Mutating an antibody Fv against the response regulator PhoP

The target is PhoP, a two-component response regulator of alkaline phosphatase synthesis from Flavobacteriaceae: MGKKILVVDDDPFLGEMIKDMLEWYEYDIVLSKTACDTVENSISNNVDLIILDKLISGTDGTEVCQWIRGNDETNAIPILMMTAMHEAREVCLEAGATDFISKPFEMEAFVTAVKNLTE

The starting Fv pairs a heavy chain (HC) with a light chain (LC): VH: QVQLVQSGAEVKKPGSSVKVSCKASGGIFSNYIIIWVRQAPGQGLEWMGRILPLIGSTNYAQKFQGRVTITADKSTTTAYMELSSLRSEDTAVYYCARISFSYPHYLYSDWGQGTLVTVSS VL: DIQMTQSPSTLSASVGDRVTITCRASQSIDNYLAWYQQKPGKAPKLLIYKASNLQSGVPSRFSGSGSGTEFTLTISSLQPDDFATYYCQQDYYPTSTFGQGTKLEIK

Folding the sequences together gives this model.
Amino acid sequence: MGKKILVVDDDPFLGEMIKDMLEWYEYDIVLSKTACDTVENSISNNVDLIILDKLISGTDGTEVCQWIRGNDETNAIPILMMTAMHEAREVCLEAGATDFISKPFEMEAFVTAVKNLTE
Amino acid sequence: QVQLVQSGAEVKKPGSSVKVSCKASGGIFSNYIIIWVRQAPGQGLEWMGRILPLIGSTNYAQKFQGRVTITADKSTTTAYMELSSLRSEDTAVYYCARISFSYPHYLYSDWGQGTLVTVSS
Amino acid sequence: DIQMTQSPSTLSASVGDRVTITCRASQSIDNYLAWYQQKPGKAPKLLIYKASNLQSGVPSRFSGSGSGTEFTLTISSLQPDDFATYYCQQDYYPTSTFGQGTKLEIK
Repeated sequence: MGKKILVVDDDPFLGEMIKDMLEWYEYDIVLSKTACDTVENSISNNVDLIILDKLISGTDGTEVCQWIRGNDETNAIPILMMTAMHEAREVCLEAGATDFISKPFEMEAFVTAVKNLTE
Repeated sequence: QVQLVQSGAEVKKPGSSVKVSCKASGGIFSNYIIIWVRQAPGQGLEWMGRILPLIGSTNYAQKFQGRVTITADKSTTTAYMELSSLRSEDTAVYYCARISFSYPHYLYSDWGQGTLVTVSS
Repeated sequence: DIQMTQSPSTLSASVGDRVTITCRASQSIDNYLAWYQQKPGKAPKLLIYKASNLQSGVPSRFSGSGSGTEFTLTISSLQPDDFATYYCQQDYYPTSTFGQGTKLEIK
């Protein structure tokens, strides 16, 4: 029984590819295309990690980080933020992200970042 | 920049197999998604399948399930497509293409030159 | 698999004409549709991705529109170099499908 990861990304191509890749490494993946239910999904699925795109259908992912940190049931869950290549590391960390990865990213670096946050 | 170079044309007998290679140069091979597409003479493009070279994960079109095998060798940055139980209707030009894992462009922007496979008795 | 149906199968037109090619998906694919140009003996060339985005190096006379199940490729003023076959493609991971193609011929 692997760690459970919530992936929040409105791009179904990227989301399904991340799911396929991480399931190969025996993670249990929940995909969401919407930002507004992230806290609810984190609780109901007993999530061990949230992977979060910075832009989700017009919602800024930094706001989602703040929602997660502001809820007593989710405030300690690690958050890996996926950002556009010009995004500053500090913006993500100030919003409450645990770590970040810039797009475009190397798939091996992505898997390593996930492992560091779940192990 | 990225180049995909395929193996040469082949002539095959019905019932045999063919394995076409696609060598990638430029970029980081483990970040690619490699896809295979074929085109029979005078016909349209037909998507066959894809591979994520990093983990070897594959998906195939329903039509080719059970006959196609796509593999990748990270050390030589080469992908392979093998089609078994060949029939005359498998005569086609076979293309490889890549998708860069780069926001926002997940599309087939880089194509190999094509490999003609002729199946004749 | 999702079916992609193009129309027309063949289109005759003259240099300077405005032409429109349509593509219909058997179910919603949001905007995950691409358009390709192919000339005899050559690999397809990407023109439009995500329904309406022009690929780098493609002339601005090419444009795409649509979402859901109905999509169009428009060439505003045909040039001699534009006589080719055009394909739509849905790429809704993990699999993909091409339309059957539209051959654009000189009148």

Numbering is sequential along each chain. Every structure and effect on binding here comes from a prediction model, so these are presumably sensible guesses rather than measurements.

The site on PhoP is mostly helical, with a hydrophobic patch (F13, L14, M17, M21, W24, Y25, M107) bordered by acids (D11, E16, D20, E106, E108). The HC loops cover most of the patch, while the LC lies along the stretch from D11 to D20.

HC I55V outperforms the starting design in silico and is kept. In CDR-H2, valine rests against target W24 and Y25 just as isoleucine does, so this aromatic pair may prefer the more compact neighbour. Elsewhere, salt bridges from LC D30 to target K33 and from LC K50 to target D11 disappear.

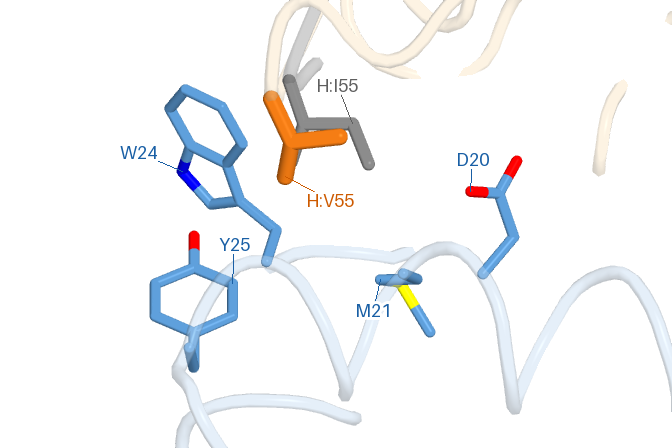
HC I55V near target D20, M21, W24 and Y25, with the old side chain in gray, the new in orange and target residues in blue. The close-ups each come from a single predicted structure, whose polar contacts are dashed; some don't hold up in repeat predictions, and the text doesn't count them.

HC I33L underperforms the best design so far by a wide margin and is dropped. The CDR-H1 isoleucine sits against target F13 and M17, and with leucine the Fv cannot be placed reliably. Since the two are isomers, the position of the branch probably matters.

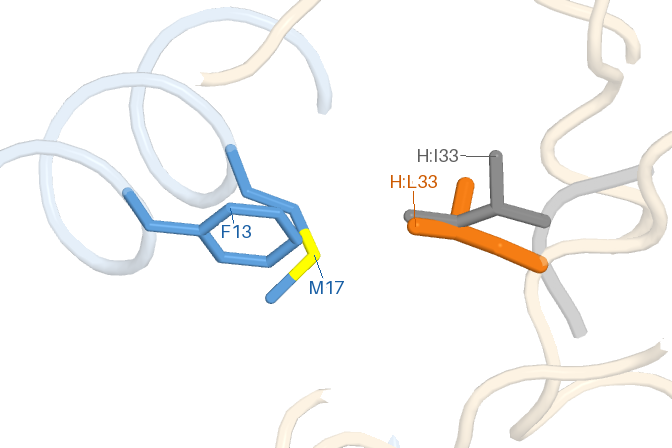
HC I33L beside target F13 and M17.

The double mutant HC N31D+P104E outperforms in silico, and both mutations carry forward. Like the asparagine, D31 in CDR-H1 leans on target E106 and hydrogen bonds to the backbone of target M107, though it now puts two negative charges close together. In CDR-H3, where proline has no stable contact, E104 grazes target D11 and K103. Attraction to that lysine might help, but this mutant cannot separate the two effects.

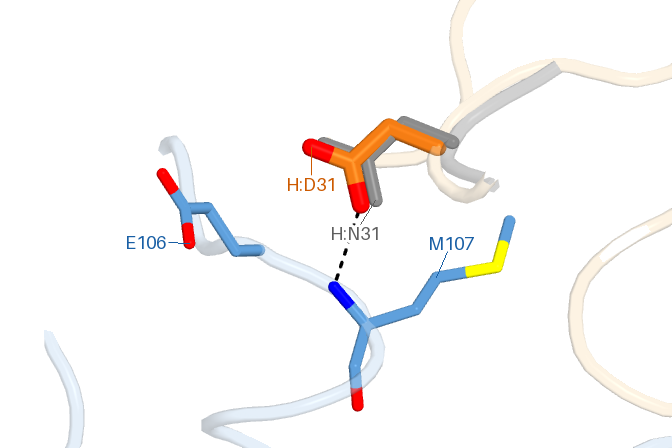
HC N31D beside target E106 and M107.

With HC V55M the design underperforms, so valine stays. Methionine keeps target W24 and Y25 and also reaches M21, but HC S57 loses its hydrogen bond to target D20 and HC I28 leaves target E106. The longer side chain may push its neighbours out of position, consistent with a preference for something small here.

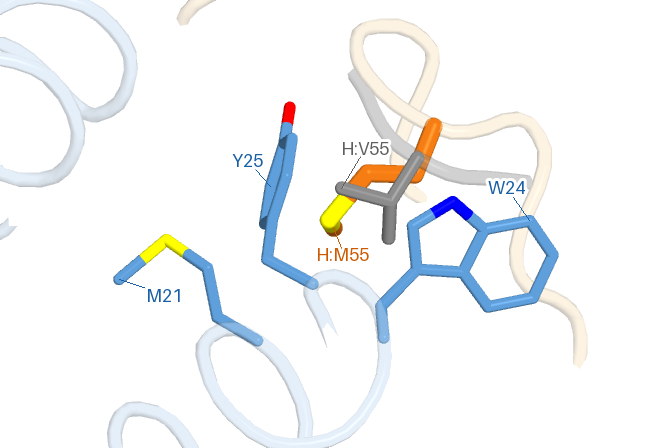
HC V55M among target M21, W24 and Y25.

LC D91Q performs on a par with the best design so far and is not kept. Either residue at this CDR-L3 position only brushes target F13. HC V55 gains target M21, while LC Y32 loses its packing against target F13 and LC Y93 against target M17 and D20, with little net effect.

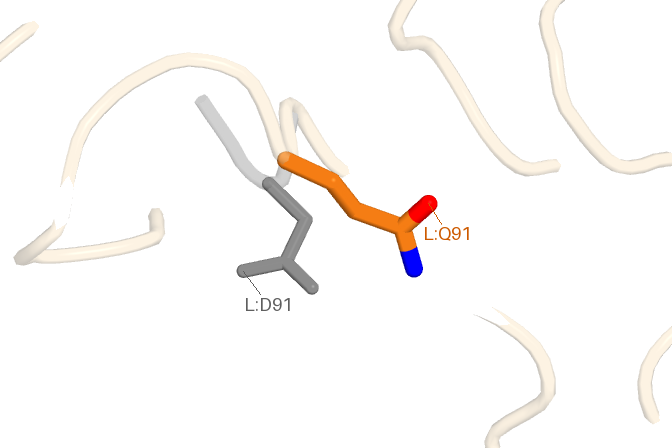
LC D91Q, with the previous binder superimposed on the new pose.

HC L54R underperforms badly in silico and is discarded. The CDR-H2 leucine lies against target M107 and E108, whereas the arginine mutant yields no trustworthy complex. Although E108 offers an opposite charge, the position seems to need a modest hydrophobic side chain more than a long, charged one.

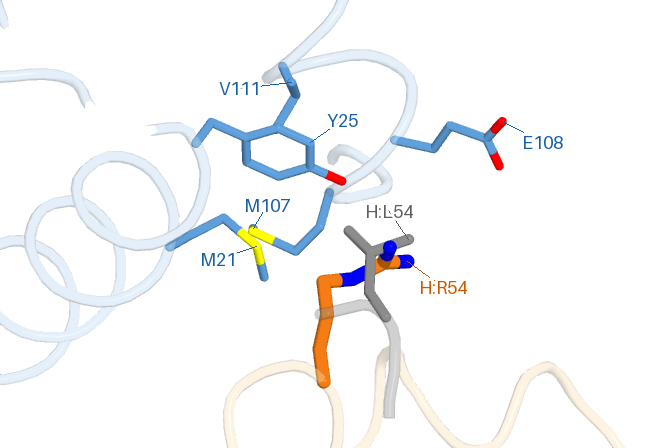
HC L54R with target M21, Y25, M107, E108 and V111.

LC Y93R underperforms and is set aside. The CDR-L3 tyrosine spans target F13, E16, M17 and D20 and hydrogen bonds to D20. With arginine the Fv docks differently, and the new side chain forms a salt bridge to target E23, touches W24 and hydrogen bonds to the D20 backbone. These contacts apparently do not make up for the broad coverage of the ring.

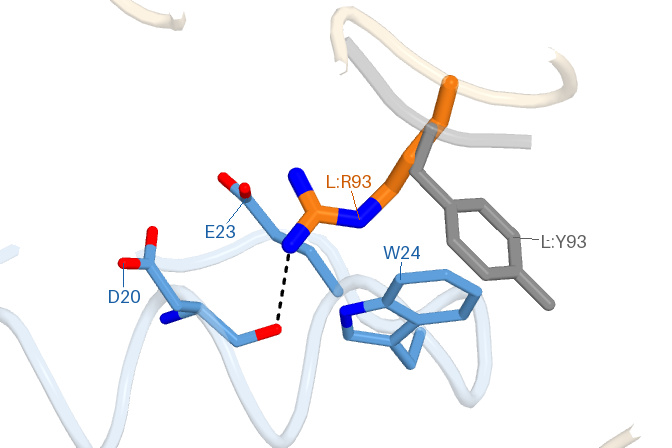
LC Y93R near target D20, E23 and W24, with the previous binder superimposed on the new pose.

LC P94Y strongly outperforms the best design so far in silico and replaces it. Proline makes no lasting contact, while tyrosine packs against target E16, extending the CDR-L3 footprint. HC L54 also gains target M21. Meanwhile HC Y106 and LC Y32 lose their hydrogen bonds to target D11, and LC Y32 leaves target F13. The new packing, perhaps helped by a freer backbone, seems to outweigh those losses.

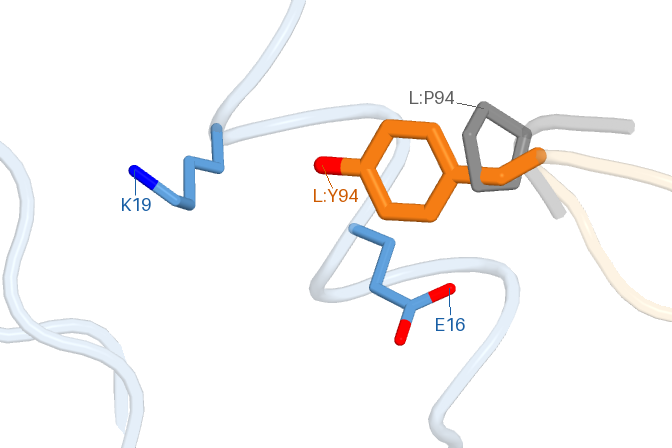
LC P94Y beside target E16 and K19.

Combining HC F101I + LC Y93S gives a mutant that underperforms severely, and neither mutation is kept. F101 in CDR-H3 touches target M17 and M107, but isoleucine holds only M17. Serine gives up all the tyrosine's contacts, including the hydrogen bond to target D20. HC L52 also loses target M21, although HC I33 gains target M107 and HC Y106 regains target D11. Stripping two rings from around M17 is the likely cost, though their shares are unknown.

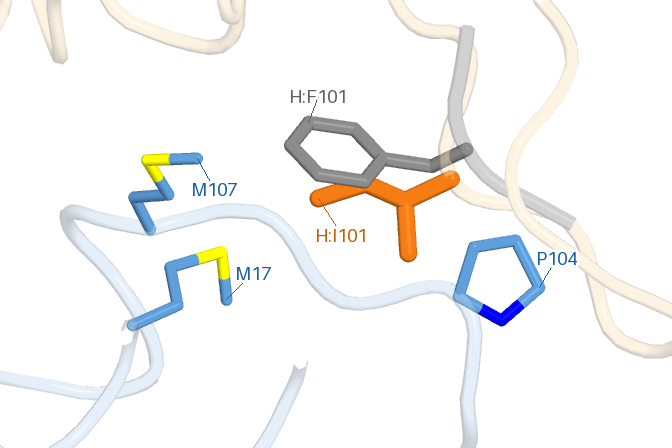
HC F101I with target M17, P104 and M107.

HC L54I + LC Y92N comes out about level and is not adopted. Isoleucine preserves the leucine's contacts with target M21, M107 and E108, as one might expect of a similar hydrophobe. In CDR-L3, tyrosine only skims target F13, and asparagine skims F13 and E16. New packing of LC D91 against target F13 and a hydrogen bond from LC Y94 to target E16 bring no clear benefit.

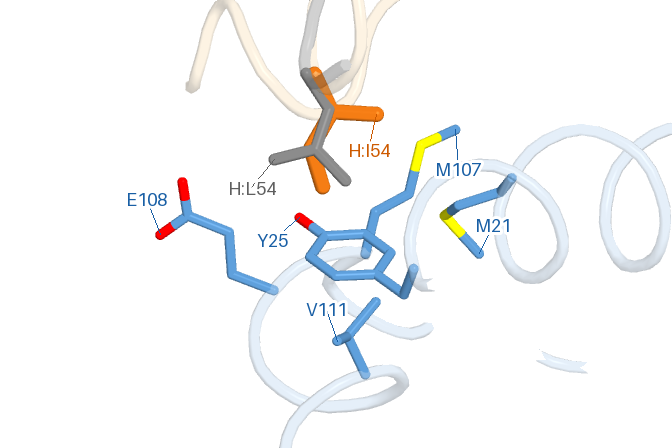
HC L54I with target M21, Y25, M107, E108 and V111.

HC P53V outperforms in silico and joins the design. Neither residue makes steady contact with PhoP, so the effect is probably indirect, perhaps through the shape of CDR-H2. In the adjacent loop, HC D31 now packs against target M107, and its charge no longer crowds that of target E106.

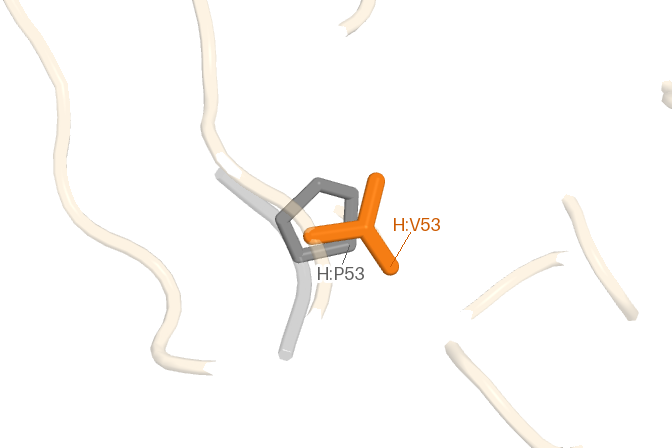
A close view of HC P53V.

On its own, LC Y92N leaves performance essentially unchanged, and tyrosine stays. A glancing contact with target F13 becomes glancing contacts with P12, F13 and E16, which suggests a peripheral position. LC Y32 adds packing against target D11, and LC D91 against target F13, without an evident return.

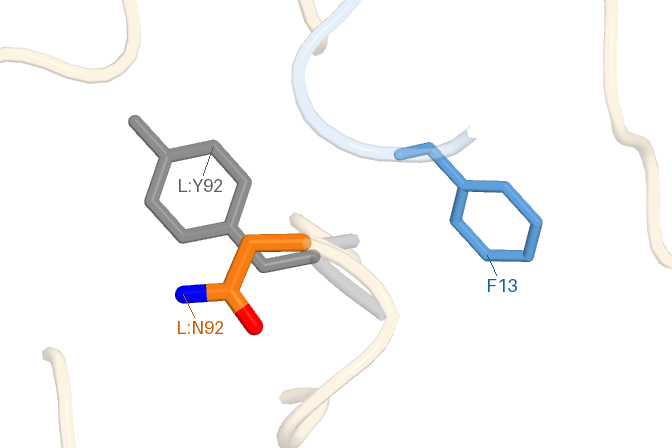
LC Y92N beside target F13.

The reversion HC D31N roughly ties the best design so far, so aspartate remains. Both residues contact target E106 and M107 and hydrogen bond to the M107 backbone. Charge seems unimportant here, which hints that HC P104E contributes to the earlier gain, although the background has since changed.

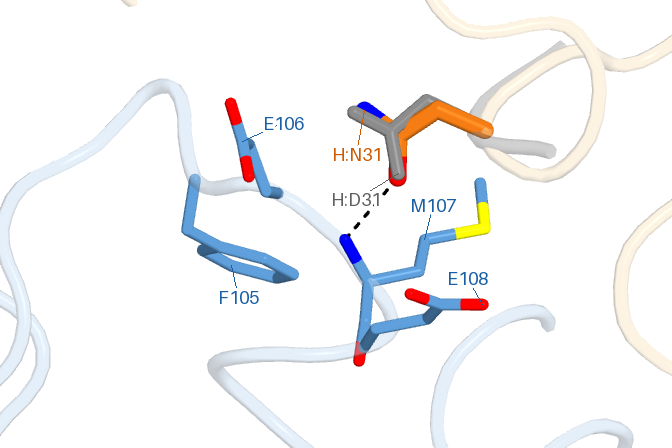
HC D31N with target F105, E106, M107 and E108.

The quadruple mutant HC L54I+L107G + LC D91Q+Y92N outperforms in silico and is kept whole. HC I54 retains target M21, M107 and E108. LC Q91 loses the aspartate's faint touch on target F13, and LC N92 grazes E16 as well as F13. HC position 107, in CDR-H3, has no stable contact as either leucine or glycine, but its neighbour HC Y106 gains packing and a hydrogen bond with target D11, and HC V55 reaches target M21. Glycine may let the loop settle, since the other three mutations are neutral in earlier designs, but no mutant isolates it.

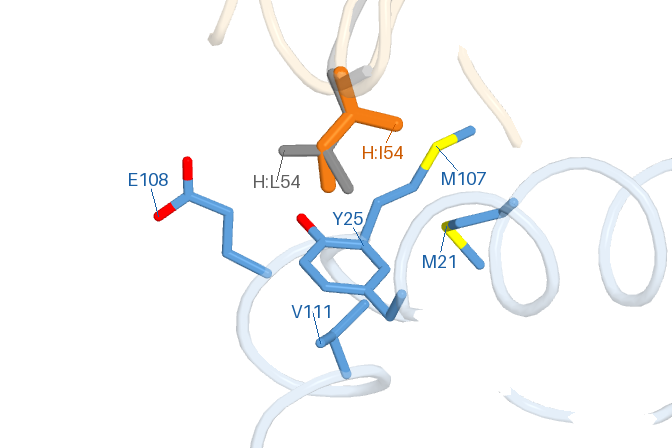
HC L54I shown against target M21, Y25, M107, E108 and V111.

This mutant is the best overall, carrying HC N31D+P53V+L54I+I55V+P104E+L107G and LC D91Q+Y92N+P94Y. It far outperforms the start in silico and has a confidently predicted interface: VH: QVQLVQSGAEVKKPGSSVKVSCKASGGIFSDYIIIWVRQAPGQGLEWMGRILVIVGSTNYAQKFQGRVTITADKSTTTAYMELSSLRSEDTAVYYCARISFSYEHYGYSDWGQGTLVTVSS VL: DIQMTQSPSTLSASVGDRVTITCRASQSIDNYLAWYQQKPGKAPKLLIYKASNLQSGVPSRFSGSGSGTEFTLTISSLQPDDFATYYCQQQNYYTSTFGQGTKLEIK

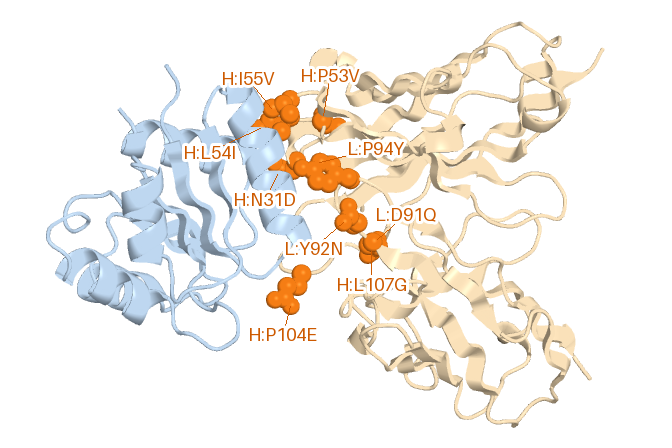
The whole final complex, with PhoP in pale blue, the Fv in pale orange and side chains that differ from the start as orange spheres.

The predictions favor a binder that covers PhoP's hydrophobic patch with closely fitting side chains. That means aromatic rings at HC 101, over target L14, M17 and M107, and at LC 93, over target F13 and M17, with a further tyrosine at LC 94 against target E16. HC I33 and I99 also cover target F13, while aliphatic residues at HC 52, 54 and 55 surround target M21. Leucine or isoleucine serves at HC 54, and valine does best of those tried at HC 55.

Around the patch, the favored design meets target D20 with HC R50, HC S57 and LC Y93, and target D11 with HC Y106 and LC Y32. Either asparagine or aspartate at HC 31 reaches the target M107 backbone. Loop positions without direct contact, such as HC 53, are also worth varying. The predictions argue against leucine at HC 33, a long side chain at HC 55, removing both central rings, and putting arginine at HC 54 or LC 93 just because acidic target residues lie nearby.